# A helical minibinder on a tyrosine phosphatase domain

## The covered surface and the starting contacts

The binder covers a mostly helical patch of the target. Its greasy part is formed by L24, L26, L30, F57, I58, L61 and L65, and charge sits among these residues: R64 on one side, D25, D31 and E34 on the other, with R6 on a nearby loop. The target is a tyrosine specific protein phosphatase domain from *Aurantimonas coralicida*.

Target sequence: MTELVRTATCIVEGLLWAGSVRSLDLCTLLDLQEQGLRRVISVLPIGNRPCDQSAEFIRQLLARLKLQHRIVVSADDAALPPDYVAHALGDDLAPTLIHCNAGQNRSTALAACWLIHHRIGAGTLLDAARALSCIMEQRARDLGAVPRLWPAMQANVEAFAAWKDAQP

The binder is a 79-residue helical minibinder. Each round tested one or more substitutions on the best design so far.

Starting binder sequence: MSAEKMKEILKDPEKQVDLLIKVEDKIDSTDDGRSIKELVDEAAEEFAEENGVDVSDPEVKELLKDFSEKVANFMEGRN

Structures and outcomes alike were computed by modelling each interface and scoring it; nothing was measured.

At the start, binder helix 2 supplied most of the contacts. P13 and E14 lay against target F57, V17 reached F57, Q60 and L61, L20 sat between L26 and R64, and E24 paired with R64. Helix 4 added F67 on L26, K70 on L30 and D31, and F74 on L30, Q33 and L65.

## Helix 4 beside L30 and D31

Round 1 combined I21V on helix 2 with K70A on helix 4. The pair was computed to be unfavorable, and the starting design stayed the best. K70 had packed on target L30 and D31 and formed a salt bridge with D31; A70 kept only L30. V21 was left with a marginal contact to R64, where I21 had packed. Losing the charge pair probably hurt, but the two effects cannot be separated here.

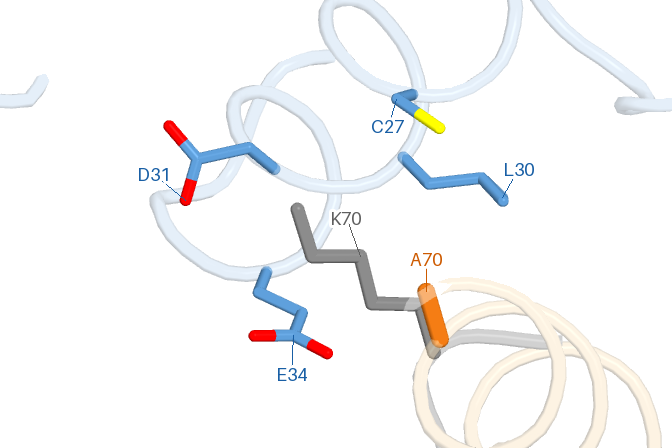
Close-up of K70A beside target L30 and D31, with the old side chain in gray, the new one in orange and target residues in blue. These views use one predicted model apiece and draw its polar contacts as dashes; a bond that most other predictions lack is treated as absent in the text.

Round 2 tried K70F alone. It scored far below the best design so far in the predictions and was not kept. The lysine's salt bridge with target D31 was gone, and the model could not place F70 reliably. An aromatic ring carries no charge to answer D31, which may be why it suited this spot poorly.

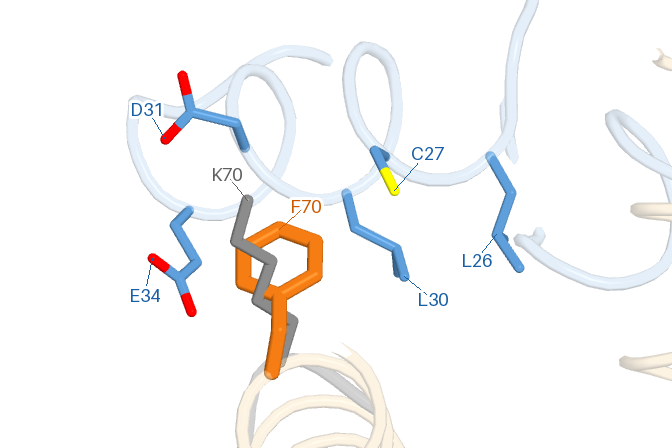
Close-up of K70F near target L26, L30 and D31.

## Helix 1 and the R64 edge

Round 3 made the substitution L10F on helix 1. Its predicted binding was about level with the best design so far, which was retained. L10 had only grazed target D25, and F10 found no lasting partner on the target, so there was little contact to win or lose.

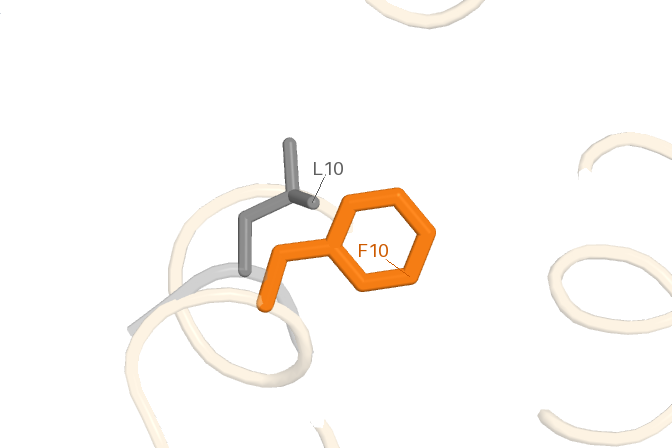
Close-up of L10F, with no target residue close enough to be drawn.

Round 4 replaced an acid with a greasy residue, E24L. This was a far poorer predicted binder, and E24 stayed. The glutamate had formed a salt bridge with target R64; the leucine cannot, and its position was not modelled with confidence. The lost charge pair is the likeliest reason.

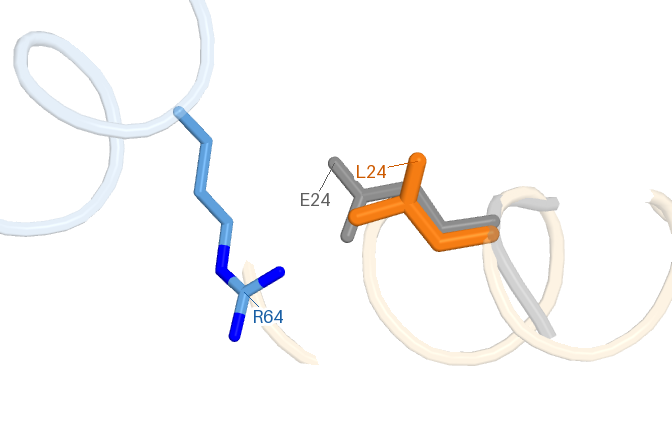
Close-up of E24L by target R64, with the variant laid onto the earlier design's pose.

Round 5 joined L20G to E24D. Together they were predicted to destabilize the complex strongly, and neither was carried forward. L20 had packed on target L26 and R64, and E24 had paired with R64; neither replacement was placed reliably. Glycine has no side chain to cover L26, and aspartate is a shorter acid, but the round does not show which change cost more.

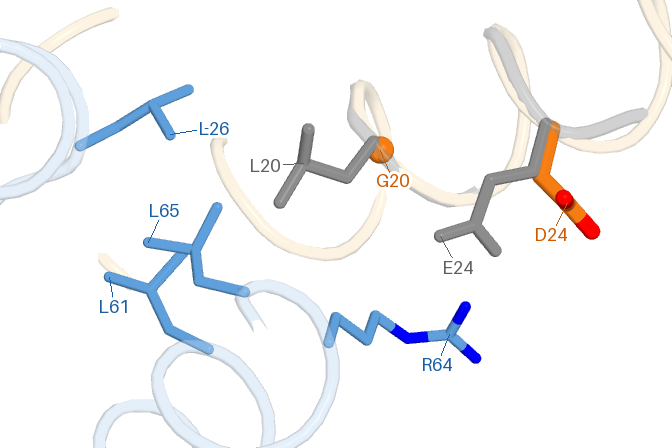
Close-up of L20G and E24D near target L26 and R64, with the variant laid onto the earlier design's pose.

Round 6 enlarged a neighbor with I21F. It ranked as a poorer predicted binder, so I21 remained. The isoleucine had packed on target R64, while the phenylalanine had no dependable position. The larger ring may simply be too bulky here.

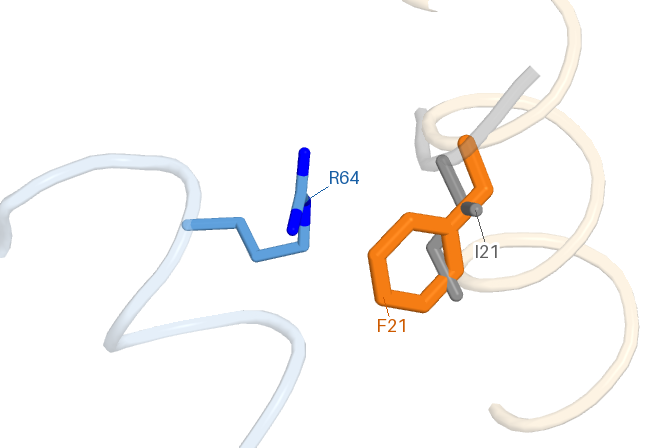
Close-up of I21F beside target R64.

## Helix 4 over L26 and helix 2 over F57

Round 7 trimmed a ring on helix 4, F67A. The substitution was predicted to stabilize the complex by a large margin and became the new best design. F67 had packed on target L26; A67 only skimmed C27, yet K70 now packed on C27 as well. Perhaps the smaller side chain relieved crowding and let its neighbor settle closer.

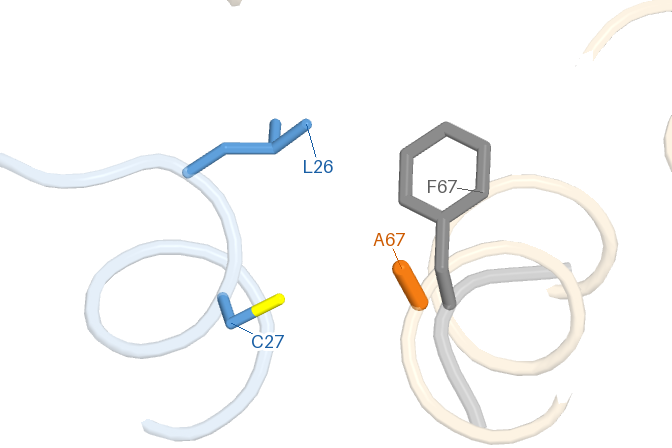
Close-up of F67A near target L26 and C27.

Round 8, built on A67, paired E14R with V17E. The double change was computed to be highly unfavorable and was dropped. E14 had rested on target F57, and V17 on F57, Q60 and L61; neither new side chain was placed with confidence. Putting a charge where V17 met greasy residues is a plausible cause, although E14R may have contributed.

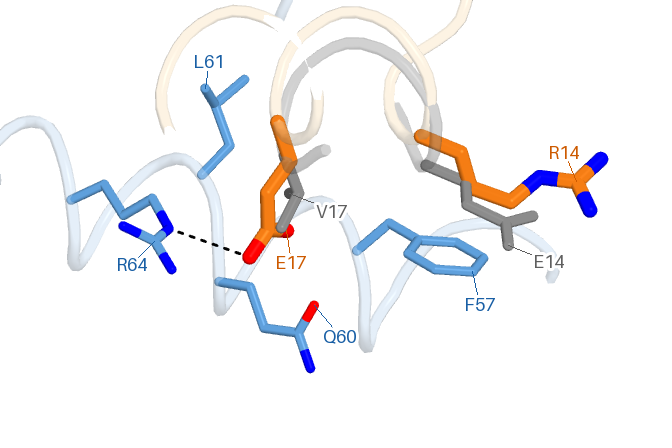
Close-up of E14R and V17E near target F57, Q60 and L61.

## From L26 and L30 to the F57 pocket

Round 9 introduced V71F on helix 4. It scored far below the best design so far by prediction, and V71 was kept. The valine had made only slight contact with target L26 and L30, and the model gave no trustworthy placement for the phenylalanine. The site may lack room for a ring.

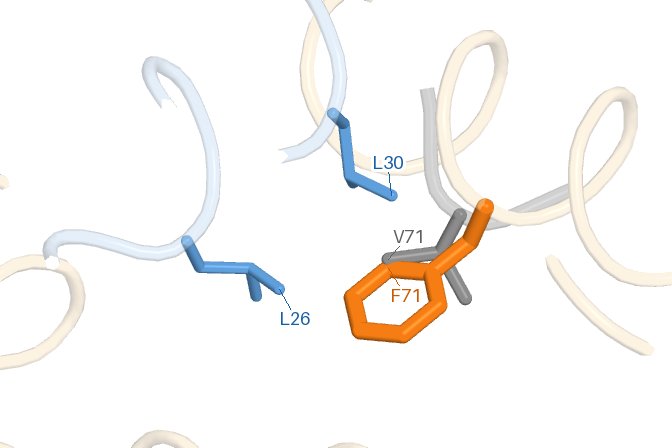
Close-up of V71F near target L26 and L30.

Round 10 exchanged a proline for an aromatic residue at the start of helix 2, P13F. The result was a better predicted binder, and F13 was carried forward. P13 had packed on target F57 and I58; F13 kept I58 and reached L24. K11 also came up against target R6, a pairing of like charges, and Q16 lost L61. The larger greasy surface of F13 probably outweighed those costs.

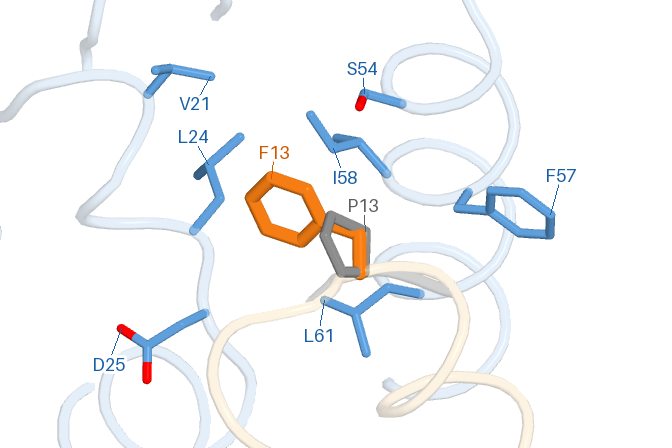
Close-up of P13F among target L24, F57 and I58.

Round 11 removed a side chain with Q16G. Predicted binding was about the same, and the best design so far did not change. Q16 had packed on target D25 and L26, with its side chain hydrogen-bonded to the backbone of L26. G16 made only faint contact with L26 and L61, but F13 gained packing on D25, which may have offset the loss.

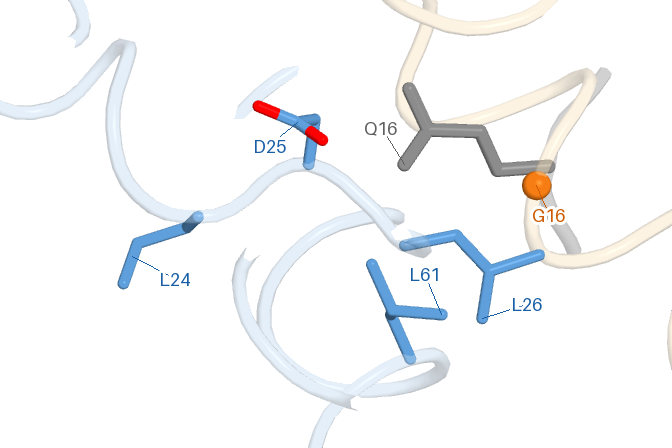
Close-up of Q16G near target D25, L26 and L61.

## The far end of helix 4

Round 12 shortened an aromatic side chain, F74V. It was predicted to destabilize the complex severely and was rejected. F74 had covered target L30, Q33 and L65, whereas V74 held only L30, and K70 lost its packing on C27. Valine is probably too small to span this area.

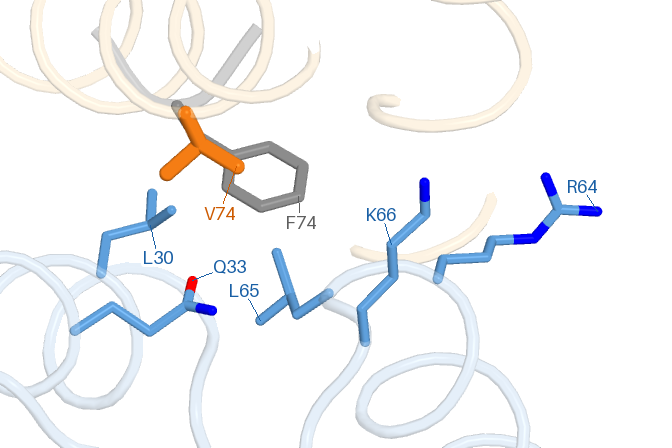
Close-up of F74V near target L30, Q33 and L65.

Round 13 brought Q16G back together with G77A. This combination was computed to be favorable, and both substitutions entered the new best design. The contacts changed as they had for Q16G alone, and residue 77 touched nothing on the target before or after. The contacts therefore don't explain the gain. Alanine generally favors a helix more than glycine does, so a steadier helix 4 is possible, but G77A was never tested by itself.

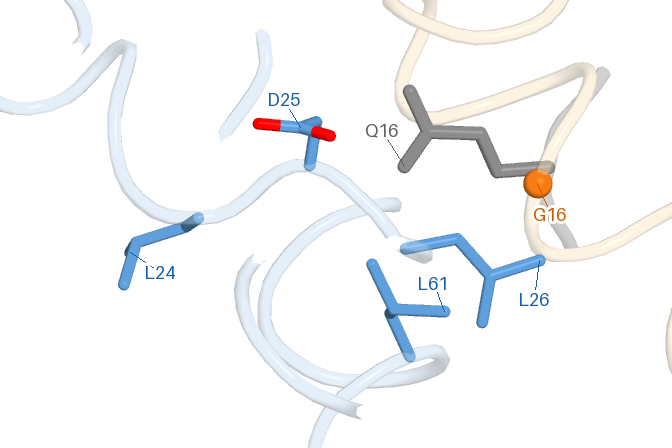
Close-up of Q16G, from the round that also carried G77A, near target D25, L26 and L61.

Round 14 tested S29T with R78H. The pair came out roughly even with the best design so far in predicted binding, and neither was adopted. Residue 29 met no part of the target in either form. H78 did pack on target K66, where R78 had made no steady contact, but that addition brought no clear predicted benefit.

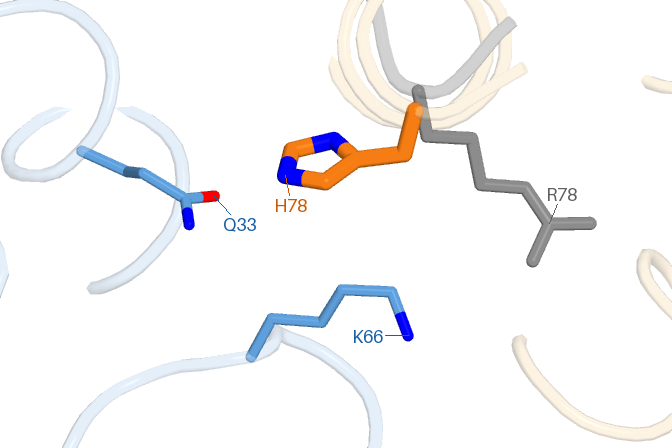
Close-up of R78H near target Q33 and K66.

## L26, Q60 and D31 revisited

Round 15 put a polar residue at the center of helix 2, L20Q. It was a far poorer predicted binder, so L20 stayed. The leucine had packed on target L26, R64 and L65; glutamine held only R64, though binder L19 picked up L26. A polar side chain is likely a weak match for the two leucines.

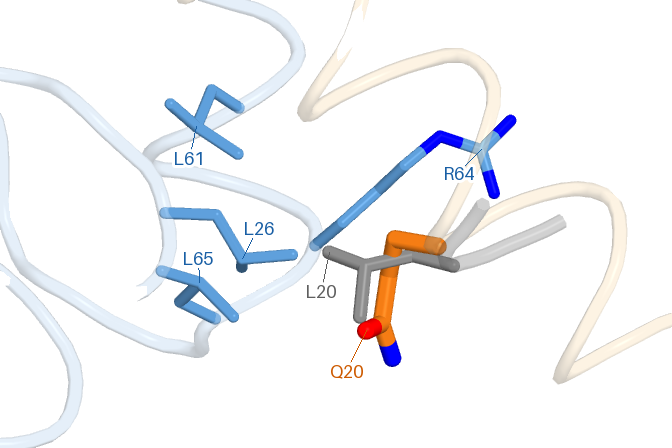
Close-up of L20Q near target L26, R64 and L65.

Round 16 made the small enlargement V17I. The complex was predicted to be strongly destabilized, and the valine was retained. I17 kept target Q60 and L61 and even added F57, but F13 lost S54 and N73 lost its hydrogen bond to E34. The extra bulk may have disturbed these neighbors.

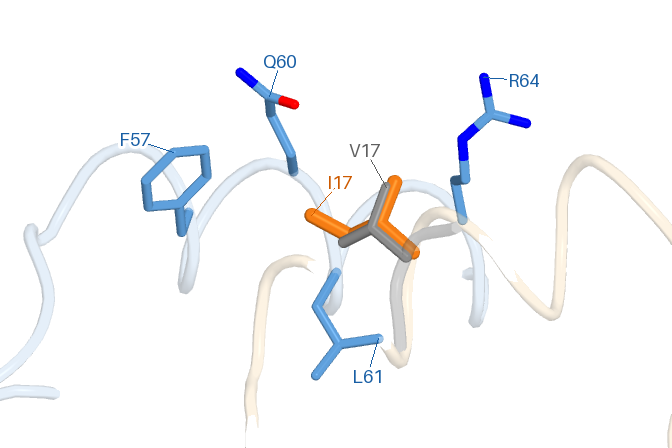
Close-up of V17I near target F57, Q60 and L61.

Round 17 stripped position 70 with K70G. It scored below the best design so far in the predictions and was not kept. K70 had packed on target C27, L30 and D31 and formed the salt bridge with D31; G70 came only loosely near L30 and E34. Without a side chain, it could offer neither charge nor reach.

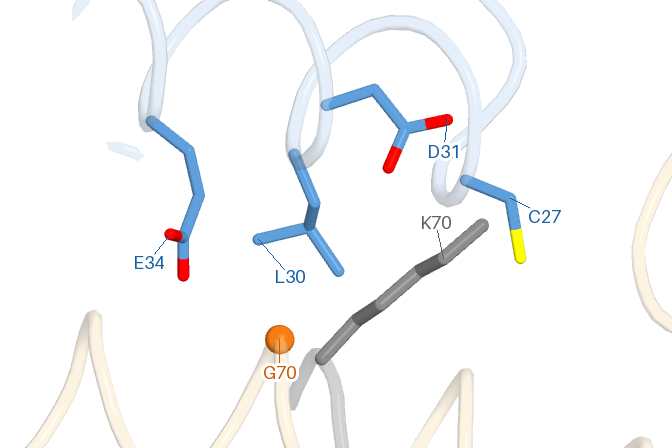
Close-up of K70G near target C27, L30 and D31.

## The whole interface

The best design overall was the one from round 13, carrying F67A, P13F, Q16G and G77A. It was a far better predicted binder than the starting design.

Final binder sequence: MSAEKMKEILKDFEKGVDLLIKVEDKIDSTDDGRSIKELVDEAAEEFAEENGVDVSDPEVKELLKDASEKVANFMEARN

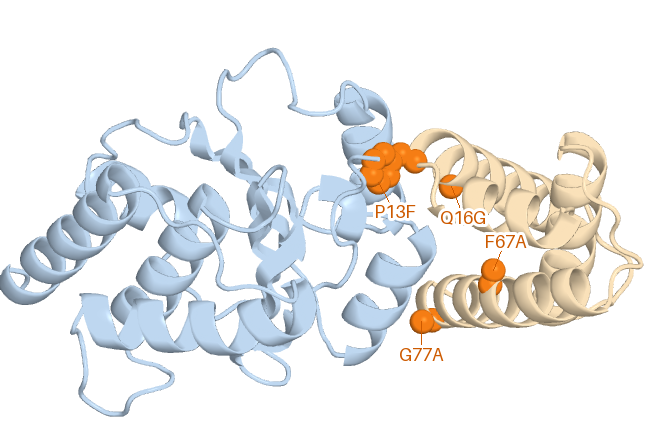
The whole final complex, with the target in pale blue, the binder in pale orange and the side chains that differ from the start as orange spheres.

## What this target wants from a binder

The predictions favor a greasy helix 2 with charges at its margin. Position 13 is best filled by a large aromatic side chain over target L24, F57 and I58. Position 17 wants valine: isoleucine fared far worse, and so did glutamate, though alongside E14R. Position 20 needs leucine against L26 and L65, and position 24 needs glutamate facing R64; aspartate there was tried only with L20G. Isoleucine remains the best choice seen at 21, and glycine is tolerated at 16.

On helix 4, position 70 calls for a long, positively charged side chain to meet D31, and position 74 for a phenylalanine across L30, Q33 and L65. Position 67 should stay small, and 71 should not carry a ring. Above all, the predictions advise against removing the charges that face R64 and D31, placing polar groups over the leucines, or adding bulk where helix 2 or helix 4 already fits closely.